Binding a strand and loop of a maltogenic amylase-like domain

The surface covered by this nanobody consists mainly of a short strand and a neighbouring polar, partly acidic loop. It belongs to a maltogenic amylase-like C-terminal domain-containing protein from Bacillales. All structures and outcomes here are computed predictions, and none comes from a measured affinity.

Target: MFYYYKKLIELRKQNEIIVYGTYELILEDDEEIYAFTRTLGEDKVLVICNFTNNSPTFNLPKDIDFTSTELLISNYETKQNEDISKIVLKPYEARVYRLKK

Starting nanobody: EVQLVESGGGLVQAGGSLRLSCAASGFSVDDYRMTWYRQAPGKEREWVAAIAIDGSTDYADSVKGRFTISRDNSKNTVYLQMNSLKPEDTAVYYCNVLLQETRTYWEGYWGQGTQVTVSS

Predicted structure:
Amino acid sequence: MFYYYKKLIELRKQNEIIVYGTYELILEDDEEIYAFTRTLGEDKVLVICNFTNNSPTFNLPKDIDFTSTELLISNYETKQNEDISKIVLKPYEARVYRLKK
Amino acid sequence: EVQLVESGGGLVQAGGSLRLSCAASGFSVDDYRMTWYRQAPGKEREWVAAIAIDGSTDYADSVKGRFTISRDNSKNTVYLQMNSLKPEDTAVYYCNVLLQETRTYWEGYWGQGTQVTVSS
Repeated sequence: MFYYYKKLIELRKQNEIIVYGTYELILEDDEEIYAFTRTLGEDKVLVICNFTNNSPTFNLPKDIDFTSTELLISNYETKQNEDISKIVLKPYEARVYRLKK
Repeated sequence: EVQLVESGGGLVQAGGSLRLSCAASGFSVDDYRMTWYRQAPGKEREWVAAIAIDGSTDYADSVKGRFTISRDNSKNTVYLQMNSLKPEDTAVYYCNVLLQETRTYWEGYWGQGTQVTVSS
């Protein structure tokens, strides 16, 4: 029971960020990568999508500050010791991170 | 236990040089992107330079051409060579790493910082 209660709290937190968080488009001039954040208080969700059959490199904007991060969603398996500030995205790769400030 | 310890700060005249060191323990500096930040009194923390896992480097425009980040894997230490120092470079300098704790989670670690003061 306690494990499921804890999991339900985390799902609610994720939904609150998505629903109420302030939207900001990043990398707006990039033709291959669609990326944006949603911010609610000290929590942020970062969404990164490669809409192409190429392998572009995502560089995390330097002004995004956080103390920890968690990968919530990925449609590919990720490498061990991956540098989340500089990611070579596979064709049509999509990721969602939670960033804690 | 993960630790980052910065050293090498001090008082220097404008146009001078300093080399900062960030000694790491609890992880290997060649397995992660290592970053230097700085913070002046009353200002937000500013990204300065980074060295990626593959050894490639990147710099803030304000320091490009003057600062060089490097690492020595045998000493598990990252360096910031700061040349042509300006009064605007006065700040506490921090090194930082984002360590992968699990397959899906990274935790950020910071040192205590080292003071750099550049007099005119």

Numbering is sequential along each chain, with no antibody scheme. At the start, the binder's CDR3 residues T104, W106 and G108 make backbone hydrogen bonds with target L71, T69 and T67, respectively. At the loop, binder Y32 and Q100 hydrogen-bond to target N81, and binder R33 forms a salt bridge with target D83. Each mutant is built on, and compared with, the best design so far, called the incumbent.

1. Mutant: R33K/I53L; predicted classification: strongly affinity-reducing. In the incumbent, R33 of CDR1 lies against target D83 and S85, while I53 of CDR2 only grazes the loop. Lysine keeps the charge but may not reproduce arginine's pairing with D83. The mutant cannot be placed reliably, so this remains an inference.

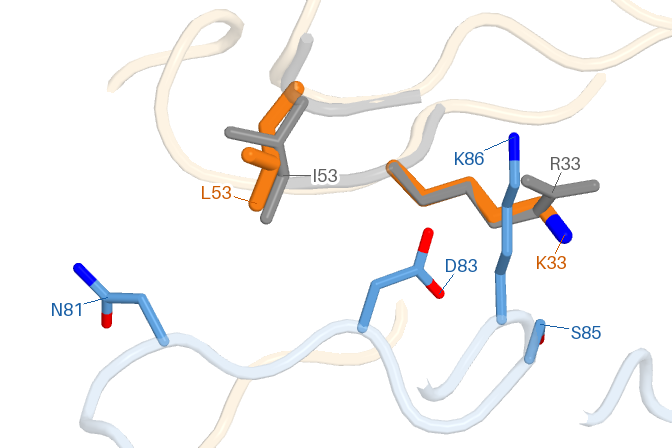
R33K/I53L on the incumbent's pose, with old side chains gray, new ones orange, and target N81, D83, S85 and K86 blue. These views use one predicted model apiece and draw its polar contacts as dashes; a bond that most other predictions lack is treated as absent in the text.

2. With Y32N/G108Y, the binder likely ranks far below the incumbent. No dependable pose emerges. Asparagine may fall short of target N81, which binder Y32 reaches, or a ring at 108 may disturb the backbone pairing with target T67.

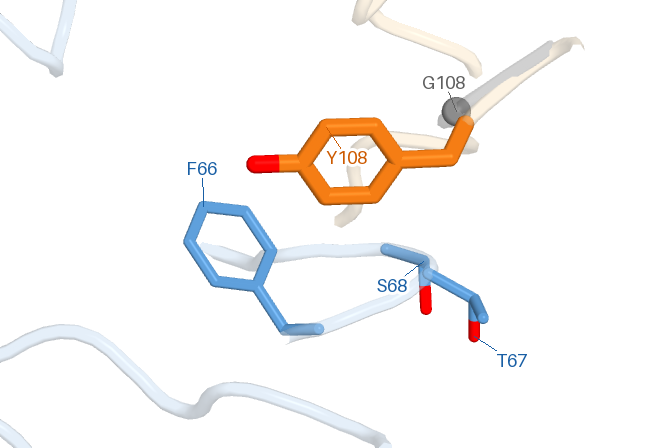
G108Y on the incumbent's pose, beside target F66, T67 and S68.

3. Predicted affinity after R103H/W106Q stands far below that of the incumbent. Binder R103 hardly meets the target, whereas W106 rests against target T69, I84 and Y97 and hydrogen-bonds to the E82 backbone. The mutant gives up both a positive charge and a large ring, and without a trustworthy pose their effects cannot be separated.

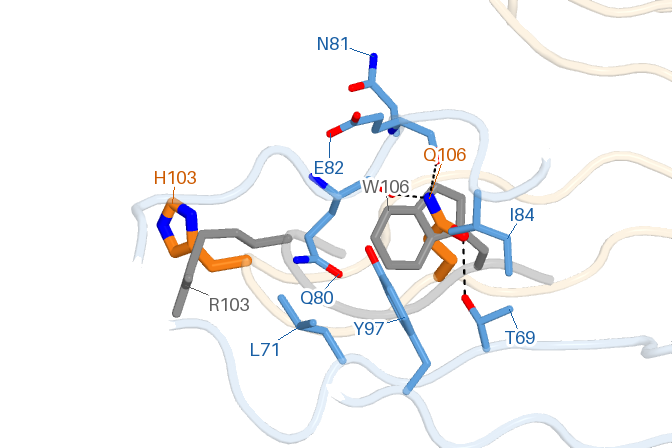
R103H/W106Q near target T69, L71, E82, I84 and Y97.

4. For Q100S/W106H, the predicted effect on binding is strongly unfavorable. Binder Q100 and W106 hydrogen-bond to the target backbone at N81 and E82. The shorter replacements may miss these partners, although the model gives no clear placement to confirm it.

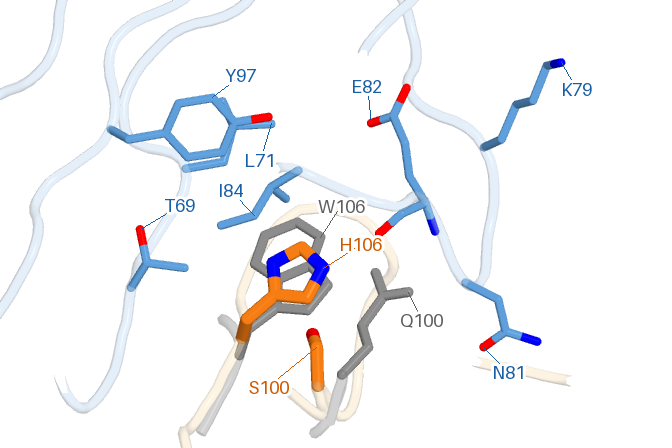
Q100S/W106H on the incumbent's pose, near target T69, N81, E82 and I84.

5. Mutant: L99V/G108K; predicted classification: affinity-enhancing. Binder K108 keeps the backbone bond to target T67 and adds packing against F66 and T67, which glycine has no side chain to provide. Position 99 makes no lasting target contact either way, so lysine is the likelier contributor, though it is not tested alone. Both changes are carried forward.

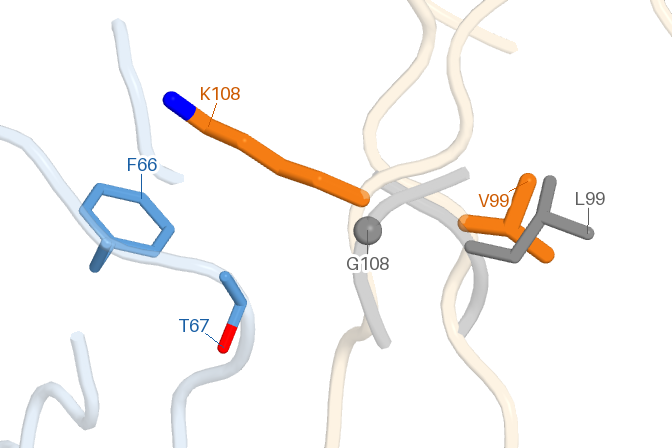
L99V/G108K with target F66 and T67.

6. With D31R/W106Q, the binder likely ranks above the incumbent. Binder Q106 gives up tryptophan's packing but keeps the hydrogen bonds to the target backbone at T69 and E82. Where D31 only brushes target N81, R31 bonds to it through its backbone, and binder Y32 gains packing and a hydrogen bond there. Replacing an acid may also suit this acidic loop. Elsewhere, binder D58 switches its salt bridge from target K62 to K86, R33 loses its bridge to target D83, and L98 leaves target I84. Since W106Q also appears in mutant 3, its effect seems to depend on the accompanying residues. Both changes are carried forward.

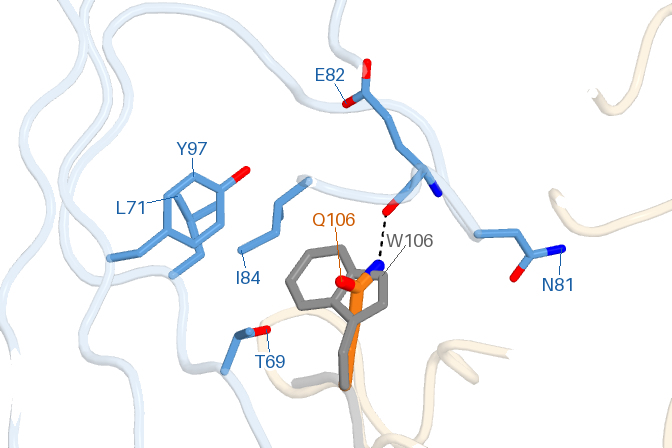
W106Q among target T69, L71, E82, I84 and Y97.

7. Modelled affinity after Y32M/R33N stands far below that of the incumbent. Methionine lacks tyrosine's ring and hydroxyl and scarcely reaches target N81. Binder N33 bonds to the N81 backbone in place of arginine's packing against target D83 and K86. Binder R31 also loses its bond to N81, and D58 its salt bridge, so the losses plausibly outweigh the gains.

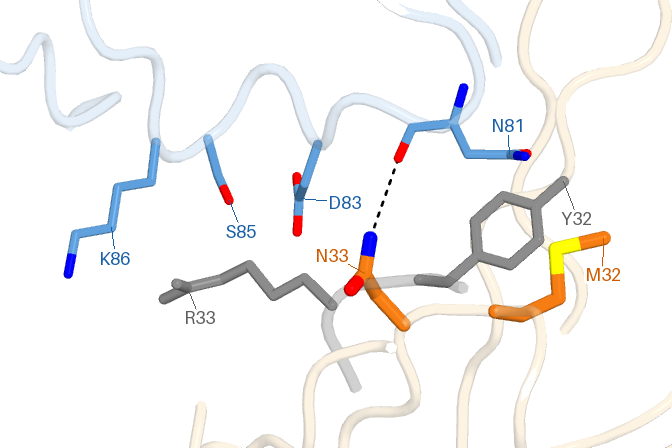
Y32M/R33N beside target N81, D83, S85 and K86.

8. For E101L/Q106S, the predicted effect on binding is about null. Binder position 101 has no stable target contact before or after. S106 keeps the backbone pairing with target T69 but drops the bond to E82, while binder D58 loses its salt bridge and K108 its bond to target F66. These interactions appear dispensable in this combination. The incumbent stays.

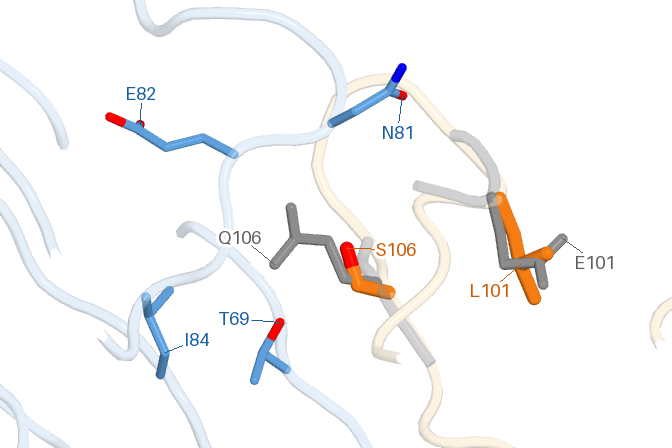
E101L/Q106S with target T69, N81, E82 and I84.

9. Mutant: S28A/Q106R; predicted classification: strongly affinity-reducing. Binder S28 has no regular partner on the target, so suspicion falls on 106. Arginine may be too long for the place glutamine occupies between target T69 and E82, but there is no reliable pose to check.

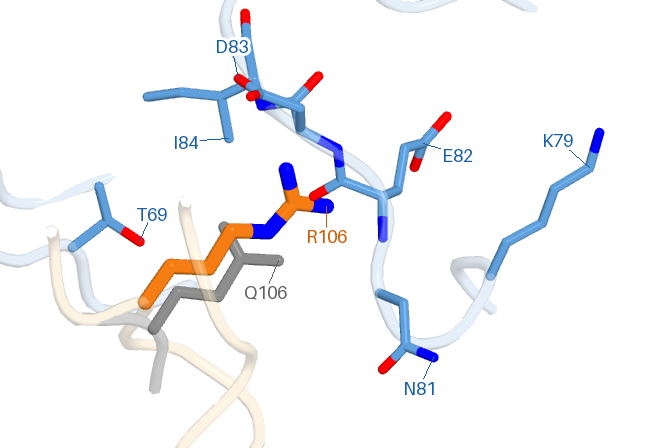
Q106R on the incumbent's pose, near target T69, E82, D83 and I84.

10. With Q100N/K108W, the binder likely ranks far below the incumbent. Its placement is uncertain. Asparagine keeps the amide of binder Q100 but is one carbon shorter, perhaps too short for the target's N81 backbone. A rigid tryptophan may also fit poorly where flexible lysine lies along target F66 and T67.

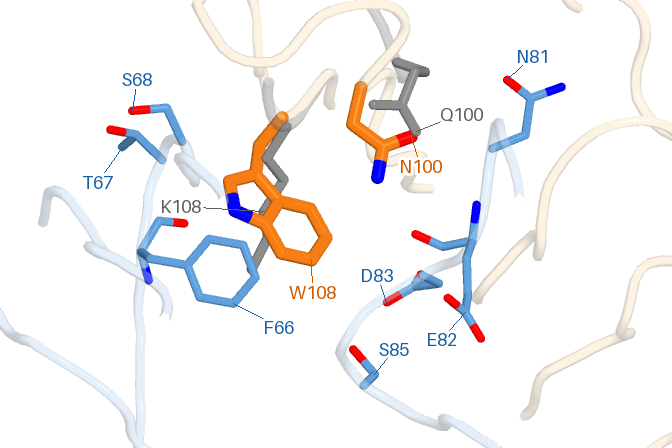
Q100N/K108W on the incumbent's pose, near target F66, T67, N81 and E82.

11. Expected affinity after R31S/Q100M stands far below that of the incumbent. Binder M100 still lies against target Q80 and N81 but has no amide to bond to the N81 backbone, and S31 barely reaches N81. Binder T104 also loses a hydrogen bond to target E70. New bonds to target S68 and T69 apparently do not compensate.

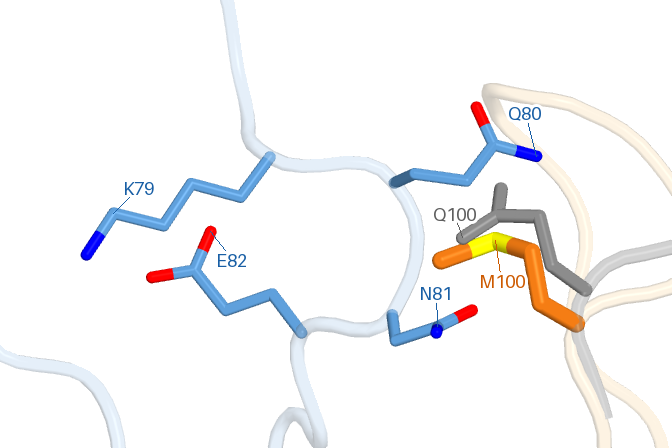
Q100M beside target K79, Q80, N81 and E82.

12. For L98G/Y105W, the computed effect on binding is strongly unfavorable. In the incumbent, L98 touches target F66 and D83, and Y105 lies across target S68 and E70. Glycine removes one packing side chain and tryptophan enlarges the other. Either could explain why no convincing complex is found.

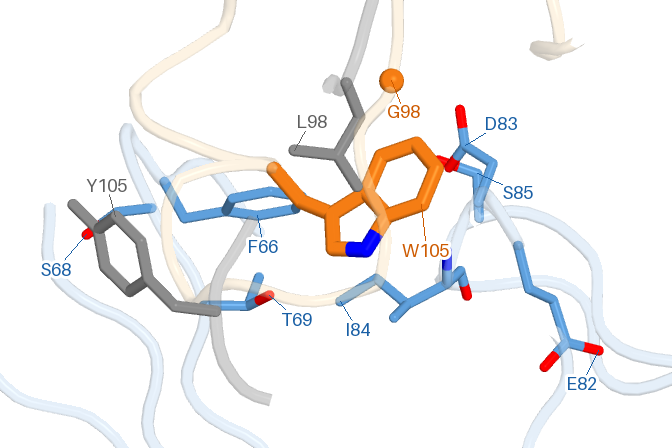
L98G/Y105W on the incumbent's pose, near target F66, S68, D83 and I84.

13. Mutant: Y32A/E107D; predicted classification: strongly affinity-reducing. Alanine removes the packing and hydrogen bond that binder Y32 offers target N81, and the bond from binder T104 to target E70 also goes. Either acid at 107 only skims target T67 and S68, making the missing tyrosine the more probable cause.

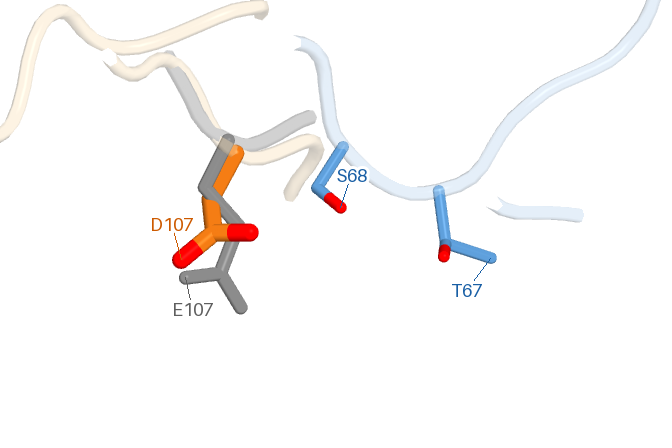
E107D beside target T67 and S68.

14. With Y32A/I53K, the binder likely ranks far below the incumbent. Binder K53 gains a bond to the target's N81 backbone, and R33 recovers its salt bridge with target D83. However, A32 again loses hold of N81, while binder L98 and T104 lose contacts with target D83 and E70. The added polar contacts seem unable to replace the tyrosine.

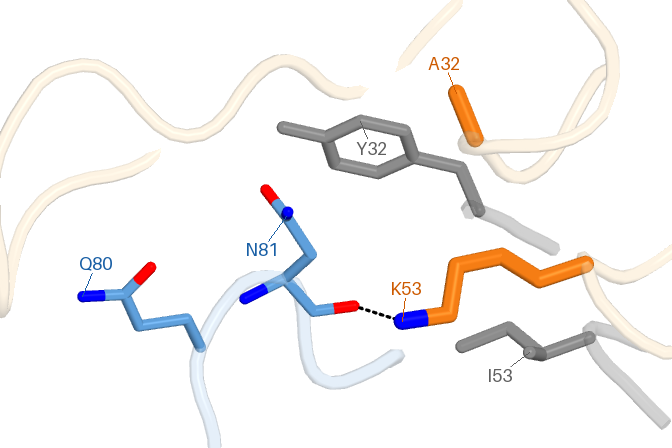
Y32A/I53K with target Q80 and N81.

15. Predicted affinity after Y105F/K108I stands far below that of the incumbent. The mutant has no well-defined pose. Phenylalanine removes a hydroxyl near polar target S68 and E70, and branched isoleucine may not follow target F66 and T67 as lysine does. Neither change can be blamed alone.

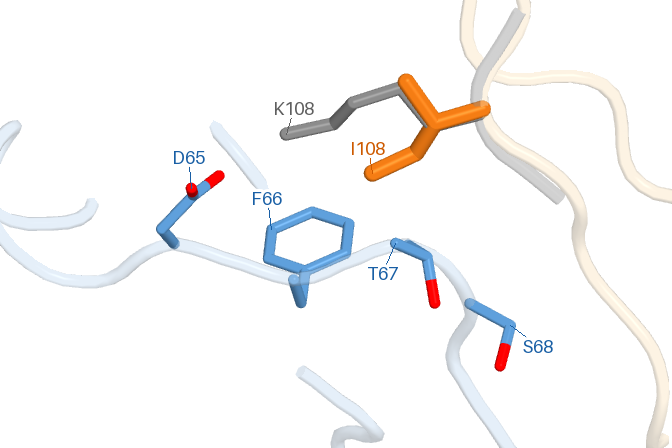
K108I on the incumbent's pose, beside target D65, F66, T67 and S68.

16. For I53Y/R103K, the predicted effect on binding is unfavorable. Binder position 53 loses a glancing contact with target N81, position 103 still just brushes target Q80, and Y105 gains a hydrogen bond to target S68. These contacts do not explain the decline.

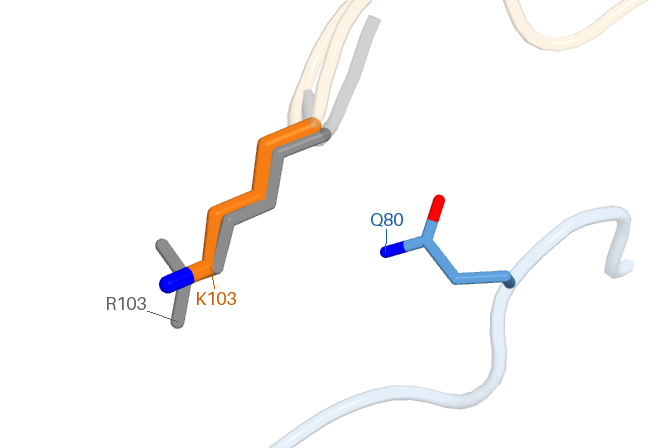
R103K beside target Q80.

The best design overall is mutant 6, which carries D31R/L99V/W106Q/G108K. It is predicted to bind far better than the starting nanobody, with moderate confidence in the modelled interface.

Final nanobody: EVQLVESGGGLVQAGGSLRLSCAASGFSVDRYRMTWYRQAPGKEREWVAAIAIDGSTDYADSVKGRFTISRDNSKNTVYLQMNSLKPEDTAVYYCNVLVQETRTYQEKYWGQGTQVTVSS

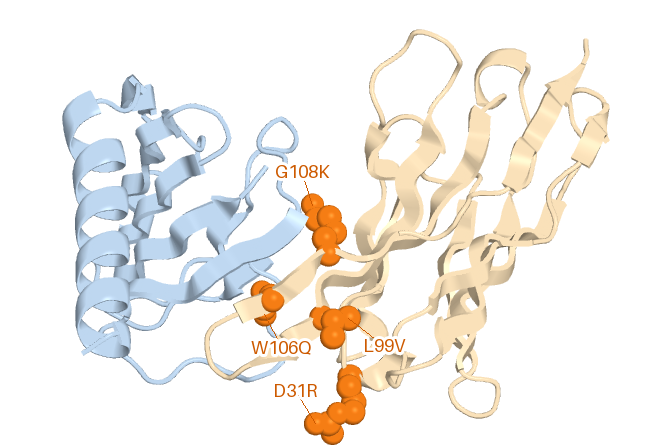
The final complex, with the target pale blue, the binder pale orange and the D31R/L99V/W106Q/G108K side chains as orange spheres.

Along the target strand, the predictions favor backbone pairing from binder positions 104, 106 and 108 to target L71, T69 and T67, supported by packing from binder L98 and Y105. Position 108 appears to prefer a long, flexible lysine, as every mutant with an aromatic or branched residue there ranks far lower. Position 106 does not need a ring: glutamine or serine serves in the final background, while mutants carrying histidine or arginine fare poorly.

At the target loop, the predictions favor surrounding N81 with hydrogen bonds from the backbone of binder R31, a tyrosine at 32 and a glutamine at 100, with R33 alongside target D83. They argue against removing that tyrosine, shortening the glutamine or discarding its amide, even when new contacts appear elsewhere. Because every mutant carries two changes, these preferences for single positions remain inferences.